Biochemist: Which surface does this nanobody cover on its target, a nucleotidyltransferase domain-containing protein from the FCB group? Both chains are numbered sequentially, without antibody numbering.

The target is: MEHQEIWLNEEKFGLSKKEILKINSVFEKFPQVQKVVIFGSRVKGNYKKYSDIDLTLIGENISQKTLYNIQLSLDDLYLPYVFDINIKEKITNSEFVDHIERVGLVFYQNNQ

The starting binder is: QVQLVETGGGLVQPGGSLRLSCTASGFILGSRYMNWVRQAPGKGLEWLSGINRRRSQKYYVDSVKGRFTISRDNAKNTLYLQMNSLQPDDTAVYFCARHGPSGEGPIPRFAYWGQGTQVTVSS

The two are predicted to dock like this:
């Protein structure tokens, strides 16, 4: 496997390192979130500067309340992006799950 | 001064419907994440539903999803909870609530509450 992960974290997904650290500081507050996967245009490379950030949360018993509080905390970072966030285990469309599993990249992982 | 006043509670038979209202003063309701919570007899507070400020995305606890609908009318500065298919287990005092400023701890928490409105579901 390539060692591009270090360089990808510097500028990957059209986000600066500072922005990624701010976003991940939100996820660190929610231990139910074990992993966050990014997909969509920011993974394909066809995004615009302020395109949505499409994220899927992975973890045990992530509730709608937790998702709501994550969204609130991300909005409070005052970044110029819209976050489109779902919970993987609650997605009912199997084609969408397959898509995320095929093309998604790890954005955040809890250090366990 | 921030105030939240809930109305619309009452007695309803199982399977019935009620619409709760929460009128806000002292702030613009549409500029804040807003919530409905309830407290059943002998139980703690239960978060039911939330609505964000920018896209009006709506969030529900699983037990009410499909039966309850959160909404707001920014012209009236009023939050609503439409409750359908009510069951005896829905009997509780219902509150609307607003989060305090972010950064008041590791997880956002409610800082402003209404007085509550009683909903009783019984035959």
């Amino acid at each position: 496997m390539e060692h591009q992960e270090i360089w990808l974290n510097e500028e990957k997904f059209g986000l600066s390192k500072k922005e990624i650290l701010k976003i991940n500081s939100v996820f660190e507050k929610f231990p139910q979130v074990q992993k966050v996967v990014i997909f969509g245009s920011r993974v394909k490379g066809n995004y615009k500067k302020y395109s949505d950030i499409d994220l899927t949360l992975i973890g045990e018993n992530i509730s709608q309340k937790t998702l709501y509080n994550i969204q609130l905390s991300l909005d409070d970072l005052y970044l110029p992006y819209v976050f489109d966030i779902n919970i993987k285990e609650k997605i009912t469309n199997s084609e969408f799950v397959d898509h995320i599993e095929r093309v998604g990249l790890v954005f955040y992982q809890n250090n366990q | 001064q921030v105030q939240l006043v809930e109305t619309g509670g009452g007695l309803v038979q199982p399977g019935g419907s009620l619409r709760l209202s929460c009128t806000a003063s002292g702030f613009i309701l549409g500029s804040r994440y807003m919530n409905w919570v309830r407290q059943a007899p002998g139980k703690g507070l239960e978060w039911l539903s939330g609505i964000n400020r920018r896209r009006s995305q709506k969030y529900y606890v699983d037990s009410v999803k499909g039966r309850f609908t959160i909404s707001r009318d920014n012209a009236k500065n009023t939050l609503y909870l439409q409750m359908n298919s009510l069951q005896p287990d829905d009997t509780a005092v219902y509150f609307c609530a607003r989060h305090g400023p972010s950064g008041e701890g590791p997880i956002p928490r409610f800082a402003y509450w209404g007085q509550g409105t009683q909903v009783t579901v019984s035959s």

Structural biologist: A largely helical patch with adjoining loops and a little strand, mixing hydrophobic and charged side chains. The starting binder has no reliable placement there. All structures and binding effects here are computed estimates, untested by experiment.

Biochemist: Is it true that the binder changes p.Pro101Arg and p.Glu104Gly would leave binding unaffected?

Structural biologist: No, predicted binding rises, making this the working design. In CDR3, Arg101 grazes target Asp76, and the Gly104 backbone hydrogen-bonds to target Lys29. The loop may gain useful flexibility, though there are no dependable earlier contacts to compare.

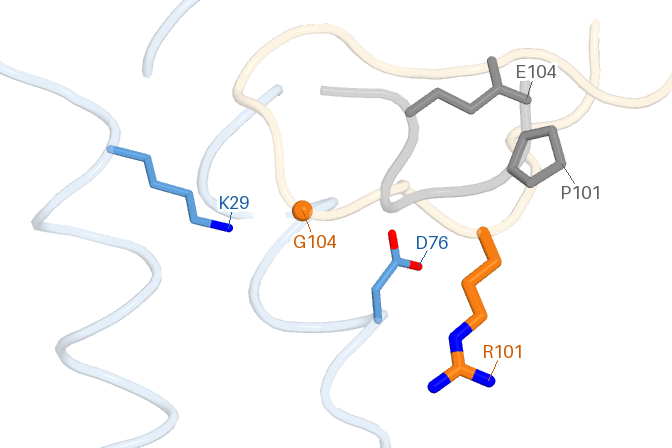
p.Pro101Arg and p.Glu104Gly near target Lys29 and Asp76, with old side chains gray, new ones orange and target residues blue. In every panel, a dashed line is a polar contact in that particular model; the text follows the consensus of the predictions, so the two can differ.

Biochemist: Does the variant with p.Tyr33Phe, p.Asn35Met and p.Gly100Asn hold on as well as before?

Structural biologist: No, its predicted hold is far weaker, with no reliable pose. In CDR1, Tyr33 rests against target Tyr68, Gln71, Leu72 and Asp75, and Asn35 hydrogen-bonds to that tyrosine; Gly100 only skims target Asp76. Removing the CDR1 polar groups may hurt in this setting.

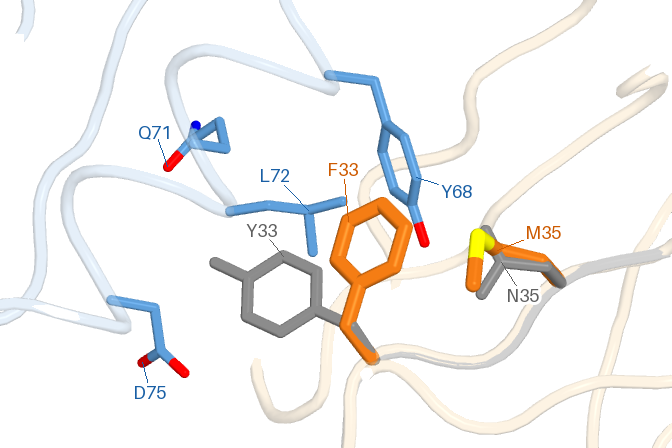
p.Tyr33Phe and p.Asn35Met overlaid on the earlier pose, near target Tyr68, Gln71, Leu72 and Asp75.

Biochemist: How would you categorise p.Ile51Met with p.Tyr59Asn: affinity-enhancing, reducing or neutral?

Structural biologist: Strongly affinity-reducing, by prediction, and the placement becomes uncertain. In CDR2, Ile51 hardly reaches the target, whereas Tyr59 covers target Leu67 and Tyr68 and hydrogen-bonds to Gln71. Asparagine is probably too short to do both.

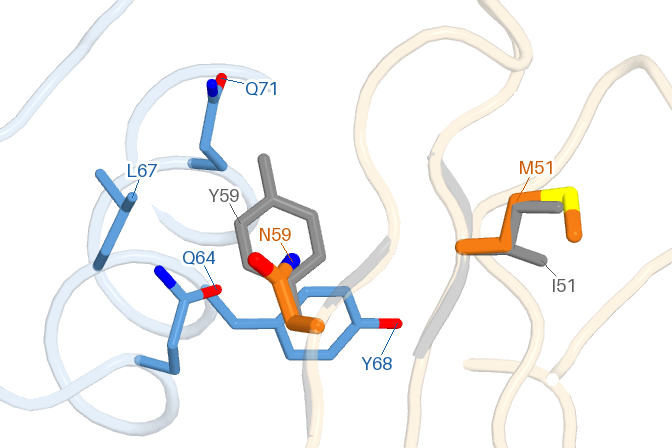
p.Tyr59Asn and p.Ile51Met overlaid on the earlier pose, near target Leu67, Tyr68 and Gln71.

Biochemist: Is p.Ile51Met with p.His99Trp worse than the working design?

Structural biologist: Yes, far worse in the model, which finds no convincing pose. His99 in CDR3 touches target Leu72 and hydrogen-bonds to Asp76. Tryptophan may crowd that spot, although Met51 could share the blame.

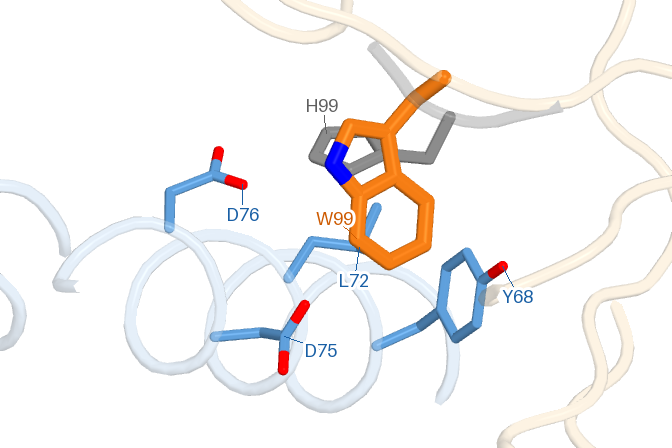
p.His99Trp overlaid on the earlier pose, near target Leu72 and Asp76.

Biochemist: If we make p.Tyr59Trp, p.His99Ser and p.Gly100His, do we lose affinity?

Structural biologist: No, predicted affinity is about the same, and the working design stays. Trp59 keeps the packing but loses the hydrogen bond to target Gln71. Ser99 bonds to target Tyr68 instead of Asp76, and His100 makes no lasting contact. New links may compensate: binder Gln57 to the target Phe83 backbone, and binder Asp62 to target Lys90.

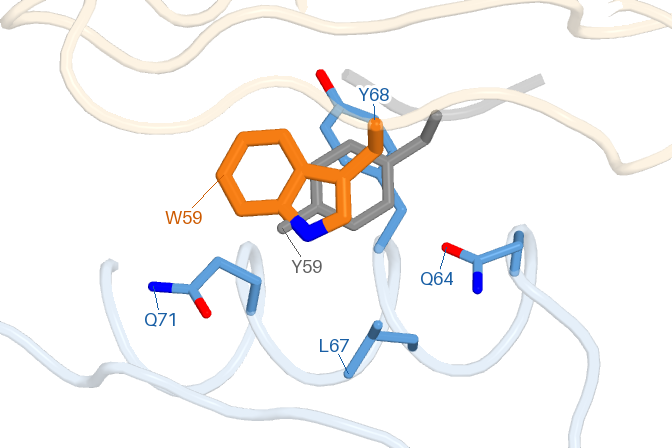
p.Tyr59Trp beside target Leu67, Tyr68 and Gln71.

Biochemist: Would p.Gly50Trp and p.Lys58Tyr leave binding unaffected?

Structural biologist: No, predicted binding drops sharply, leaving no trustworthy pose. These CDR2 positions only brush target Tyr68 and Gln64, respectively. Such light contacts explain little, but tryptophan may not fit where glycine sits.

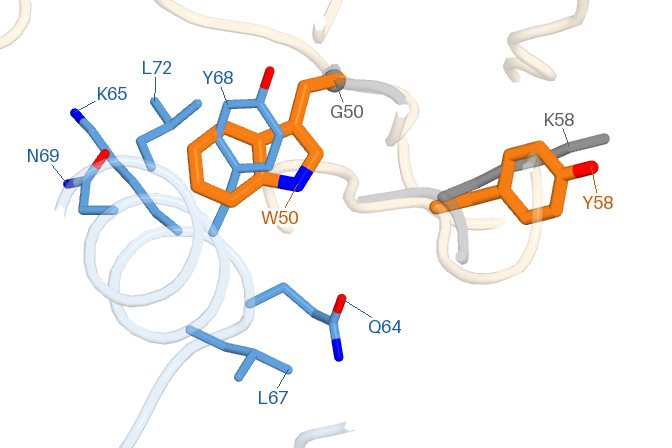
p.Gly50Trp and p.Lys58Tyr overlaid on the earlier pose, near target Gln64 and Tyr68.

Biochemist: With p.Asn35Phe and p.Arg54His, does the binder hold on as well?

Structural biologist: No, much less well by prediction, and its position is unresolved. Phenylalanine cannot reproduce Asn35's hydrogen bond to target Tyr68, and histidine may fall short of target Val82, which Arg54 reaches from CDR2.

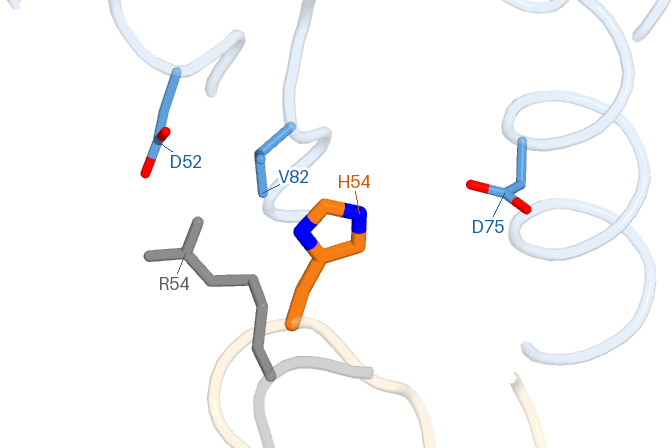
p.Arg54His overlaid on the earlier pose, near target Asp52, Asp75 and Val82.

Biochemist: Which category fits p.Tyr33Ser, p.Asn35Met and p.Asn52Leu?

Structural biologist: Strongly affinity-enhancing in the model, so all three carry forward. Ser33 gives up tyrosine's broad contact, and Met35 lies against target Tyr68 without the old hydrogen bond. Leu52, replacing an unengaged asparagine, meets target Tyr68 and Gln71. The pose shifts, bringing framework Trp47 against target Gln64 and letting Arg54 hydrogen-bond to the target backbone at Leu79 and Tyr81. Less bulk at 33 plus hydrophobic packing may allow closer seating, but no change is isolated.

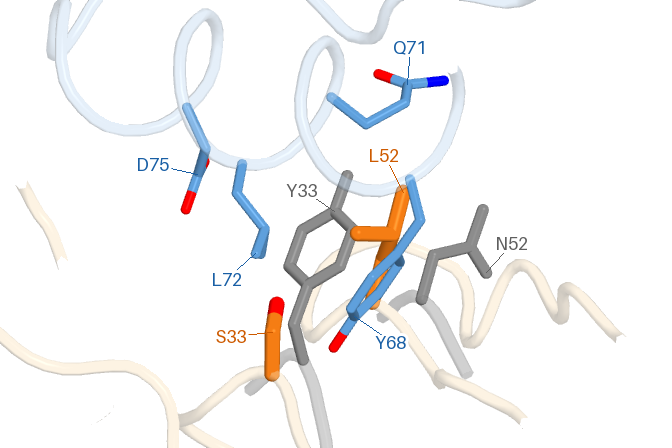
p.Tyr33Ser and p.Asn52Leu beside target Tyr68, Gln71, Leu72 and Asp75.

Biochemist: Is the variant with p.Arg54Lys, p.Tyr59Gln and p.Arg101Leu worse at binding?

Structural biologist: Yes, it is predicted to be much worse. Lys54 keeps the backbone bonds but loses arginine's salt bridge to target Asp75. Gln59 and Leu101 preserve their predecessors' contacts, and binder Arg53 gains some, so the contacts explain this only partly.

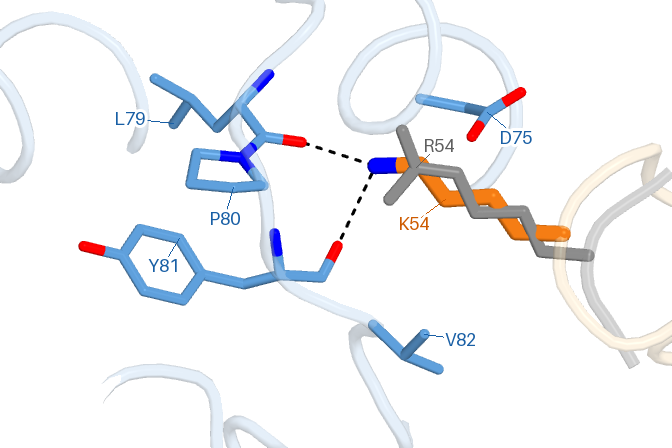
p.Arg54Lys beside target Asp75, Leu79, Tyr81 and Val82.

Biochemist: Do we lose affinity with p.Leu52Val and p.Tyr59Asn?

Structural biologist: Yes, computed affinity falls steeply, and no clear pose emerges. Both original side chains lean on target Tyr68 and Gln71, so shortening them together probably leaves that helix poorly covered.

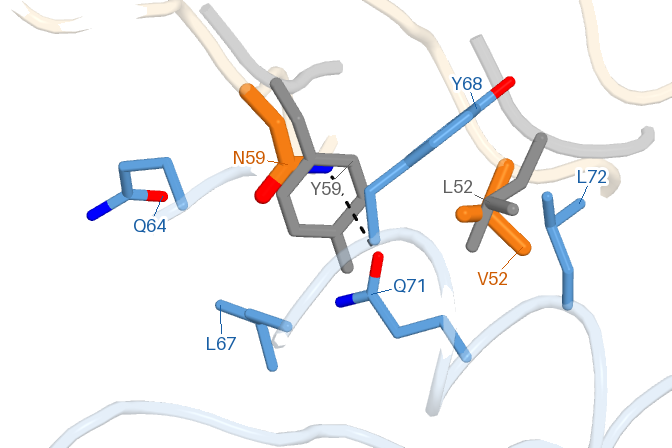
p.Tyr59Asn and p.Leu52Val with target Leu67, Tyr68 and Gln71.

Biochemist: Is binding unaffected by p.Ser33His and p.Arg55Gly?

Structural biologist: No, it is expected to drop greatly. His33 makes fuller contact than serine, including a hydrogen bond to target Asp75. However, Gly55 loses arginine's salt bridge to target Asp52 and its contact with Val82, which may outweigh that gain.

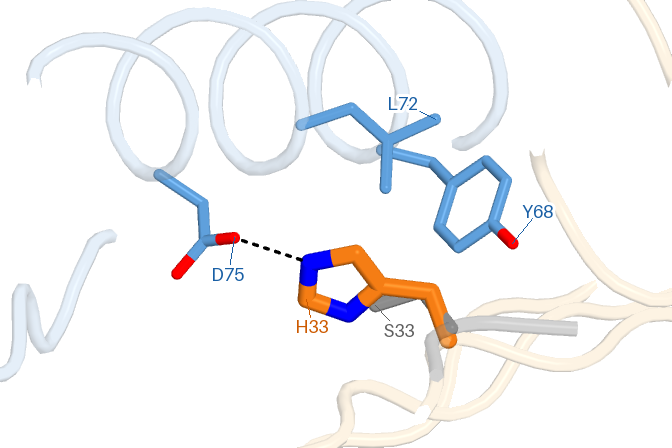
p.Ser33His beside target Tyr68, Leu72 and Asp75.

Biochemist: Does the variant with p.Arg54Met and p.Tyr59Gln keep its hold?

Structural biologist: No, its modelled hold is far weaker, without a settled pose. Methionine can supply neither Arg54's charge nor its hydrogen bonds to the target backbone. Gln59 also removes an aromatic ring from beside target Leu67 and Tyr68; either loss could matter.

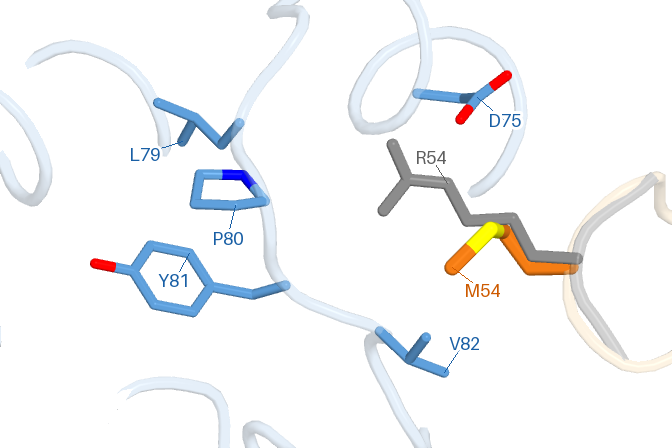
p.Arg54Met overlaid on the earlier pose, near target Asp75, Leu79 and Tyr81.

Biochemist: How would you classify p.Ser33Trp with p.Pro108Ala?

Structural biologist: As strongly affinity-reducing, by prediction. Trp33 presses on target Leu72 and Asp75, while position 108 stays unengaged. Binder Arg54 loses its backbone bonds and Arg55 its salt bridge, suggesting that bulk in serine's place displaces CDR2.

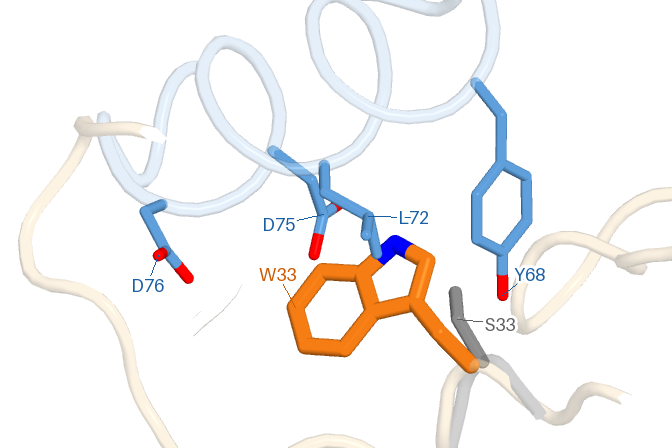
p.Ser33Trp beside target Tyr68, Leu72 and Asp75.

Biochemist: Is p.Arg32Tyr with p.Pro106Gly worse than the working design?

Structural biologist: No, it is predicted to bind better and becomes the working design. Position 32 has no steady contact either way. Unlike proline, Gly106 makes a backbone hydrogen bond to target Ser73. Arg101 gains a salt bridge and a backbone bond to target Asp75, plus packing against Tyr78. A freer CDR3 plausibly settles closer.

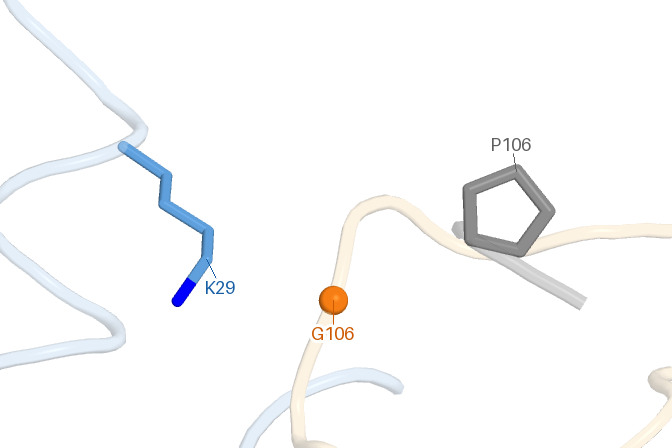
p.Pro106Gly with target Lys29, the old binder overlaid on the new pose.

Biochemist: If we make p.Tyr59Trp and p.Pro108Tyr, do we lose affinity?

Structural biologist: Yes, predicted affinity falls heavily. Pro108 now nestles against target Asn69 and Leu72, whereas Tyr108 merely grazes target Lys65. Trp59 lacks the bond to target Gln71, and Arg101 loses its bonds to target Asp75. Since Trp59 is tolerated in an earlier combination, I suspect the proline's loss.

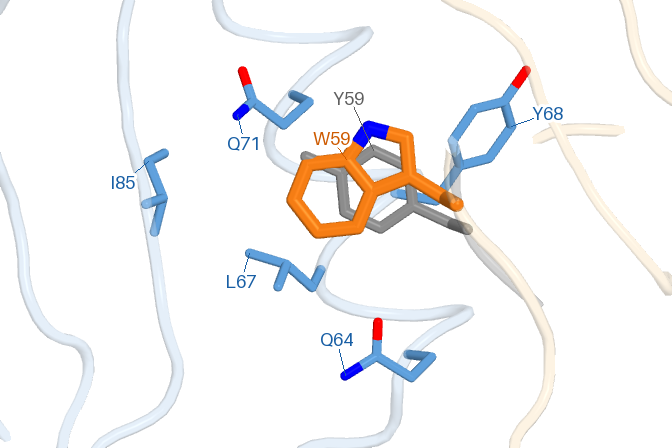
p.Tyr59Trp beside target Leu67, Tyr68, Gln71 and Ile85.

Biochemist: Would p.Arg55Tyr, p.Ser102Lys and p.Gly103Trp leave binding unchanged?

Structural biologist: No, modelled binding is far weaker. Tyr55 still touches target Val82 but loses the salt bridge to Asp52. The hydrogen bonds from Ser102 and Gly103 to target Asp76 disappear, as do Arg101's links to target Asp75 and Tyr78. Trp103's contact with target Ser73 seems a poor substitute.

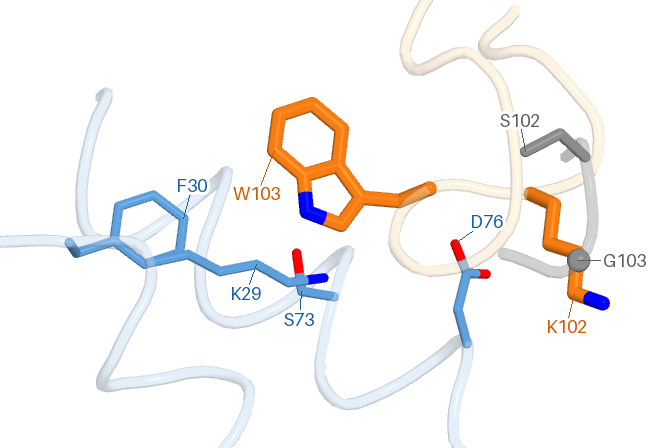
p.Gly103Trp and p.Ser102Lys near target Ser73 and Asp76, the old binder overlaid on the new pose.

Biochemist: Does the binder hold on as well with p.Tyr59Gln and p.Gly104Arg?

Structural biologist: No, far less well in the prediction. Local contacts don't explain it: Gln59 retains tyrosine's partners, and Arg104 keeps the backbone bond to target Asp76. The cost may lie elsewhere, as Met35 leaves target Tyr68 and Arg101 loses its bonds to target Asp75.

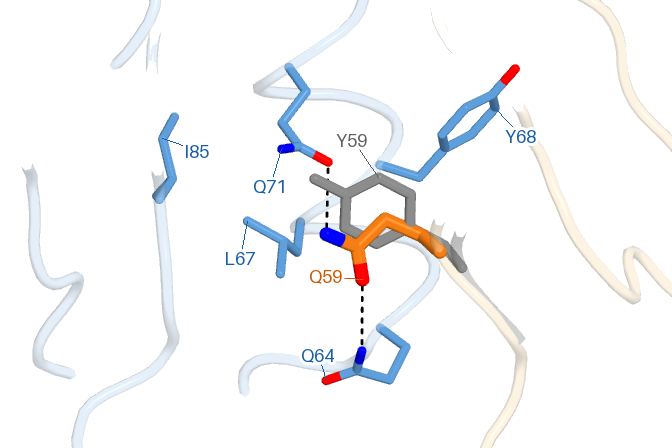
p.Tyr59Gln beside target Gln64, Leu67, Tyr68 and Gln71.

Biochemist: Are p.Ser33Phe, p.Met34Ile and p.Tyr59Lys together enhancing, reducing or neutral?

Structural biologist: They greatly reduce predicted affinity, and no credible pose remains. Phenylalanine adds bulk where serine only skims the helix, isoleucine might disturb Met34's backbone bond to target Tyr68, and lysine replaces a ring with a charge beside target Leu67.

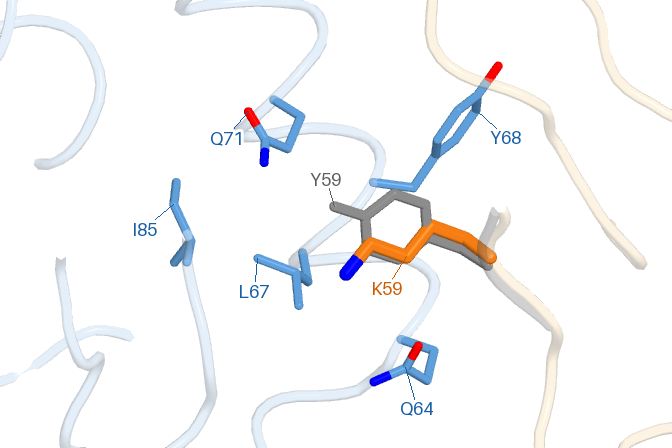
p.Tyr59Lys overlaid on the earlier pose, near target Leu67, Tyr68 and Gln71.

Biochemist: Which design comes out best?

Structural biologist: The one carrying p.Arg32Tyr, p.Tyr33Ser, p.Asn35Met, p.Asn52Leu, p.Pro101Arg, p.Glu104Gly and p.Pro106Gly. Its interface is confidently modelled, and its predicted binding is far better than the starting binder's.

Its sequence is: QVQLVETGGGLVQPGGSLRLSCTASGFILGSYSMMWVRQAPGKGLEWLSGILRRRSQKYYVDSVKGRFTISRDNAKNTLYLQMNSLQPDDTAVYFCARHGRSGGGGIPRFAYWGQGTQVTVSS

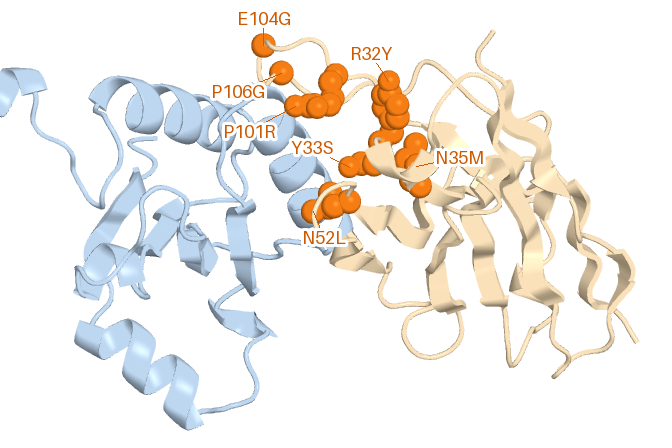
The final complex, with the target pale blue, the binder pale orange and side chains differing from the start as orange spheres.

Biochemist: So what does this target want from a binder?

Structural biologist: The predictions favor hydrophobic cover for target Tyr68, supplied by binder Met35, Trp47, Leu52 and an aromatic residue at 59, with a small residue at 33. Binder His99, Pro108 and Phe110 cover target Leu72, while Ile107 meets target Lys29 and Phe30.

They also favor arginines: binder 53 and 101 for target Asp75, 55 for target Asp52, and 54 for the target backbone at Leu79 and Tyr81. In CDR3, Ser102 and the following glycines offer backbone hydrogen bonds to target Asp76 and Ser73.

The models argue against bulk at binder 33 or in that glycine stretch, nonaromatic residues at 59, and replacing Arg54, Arg55 or Pro108. Because the changes come in combinations, each single-position preference remains an inference.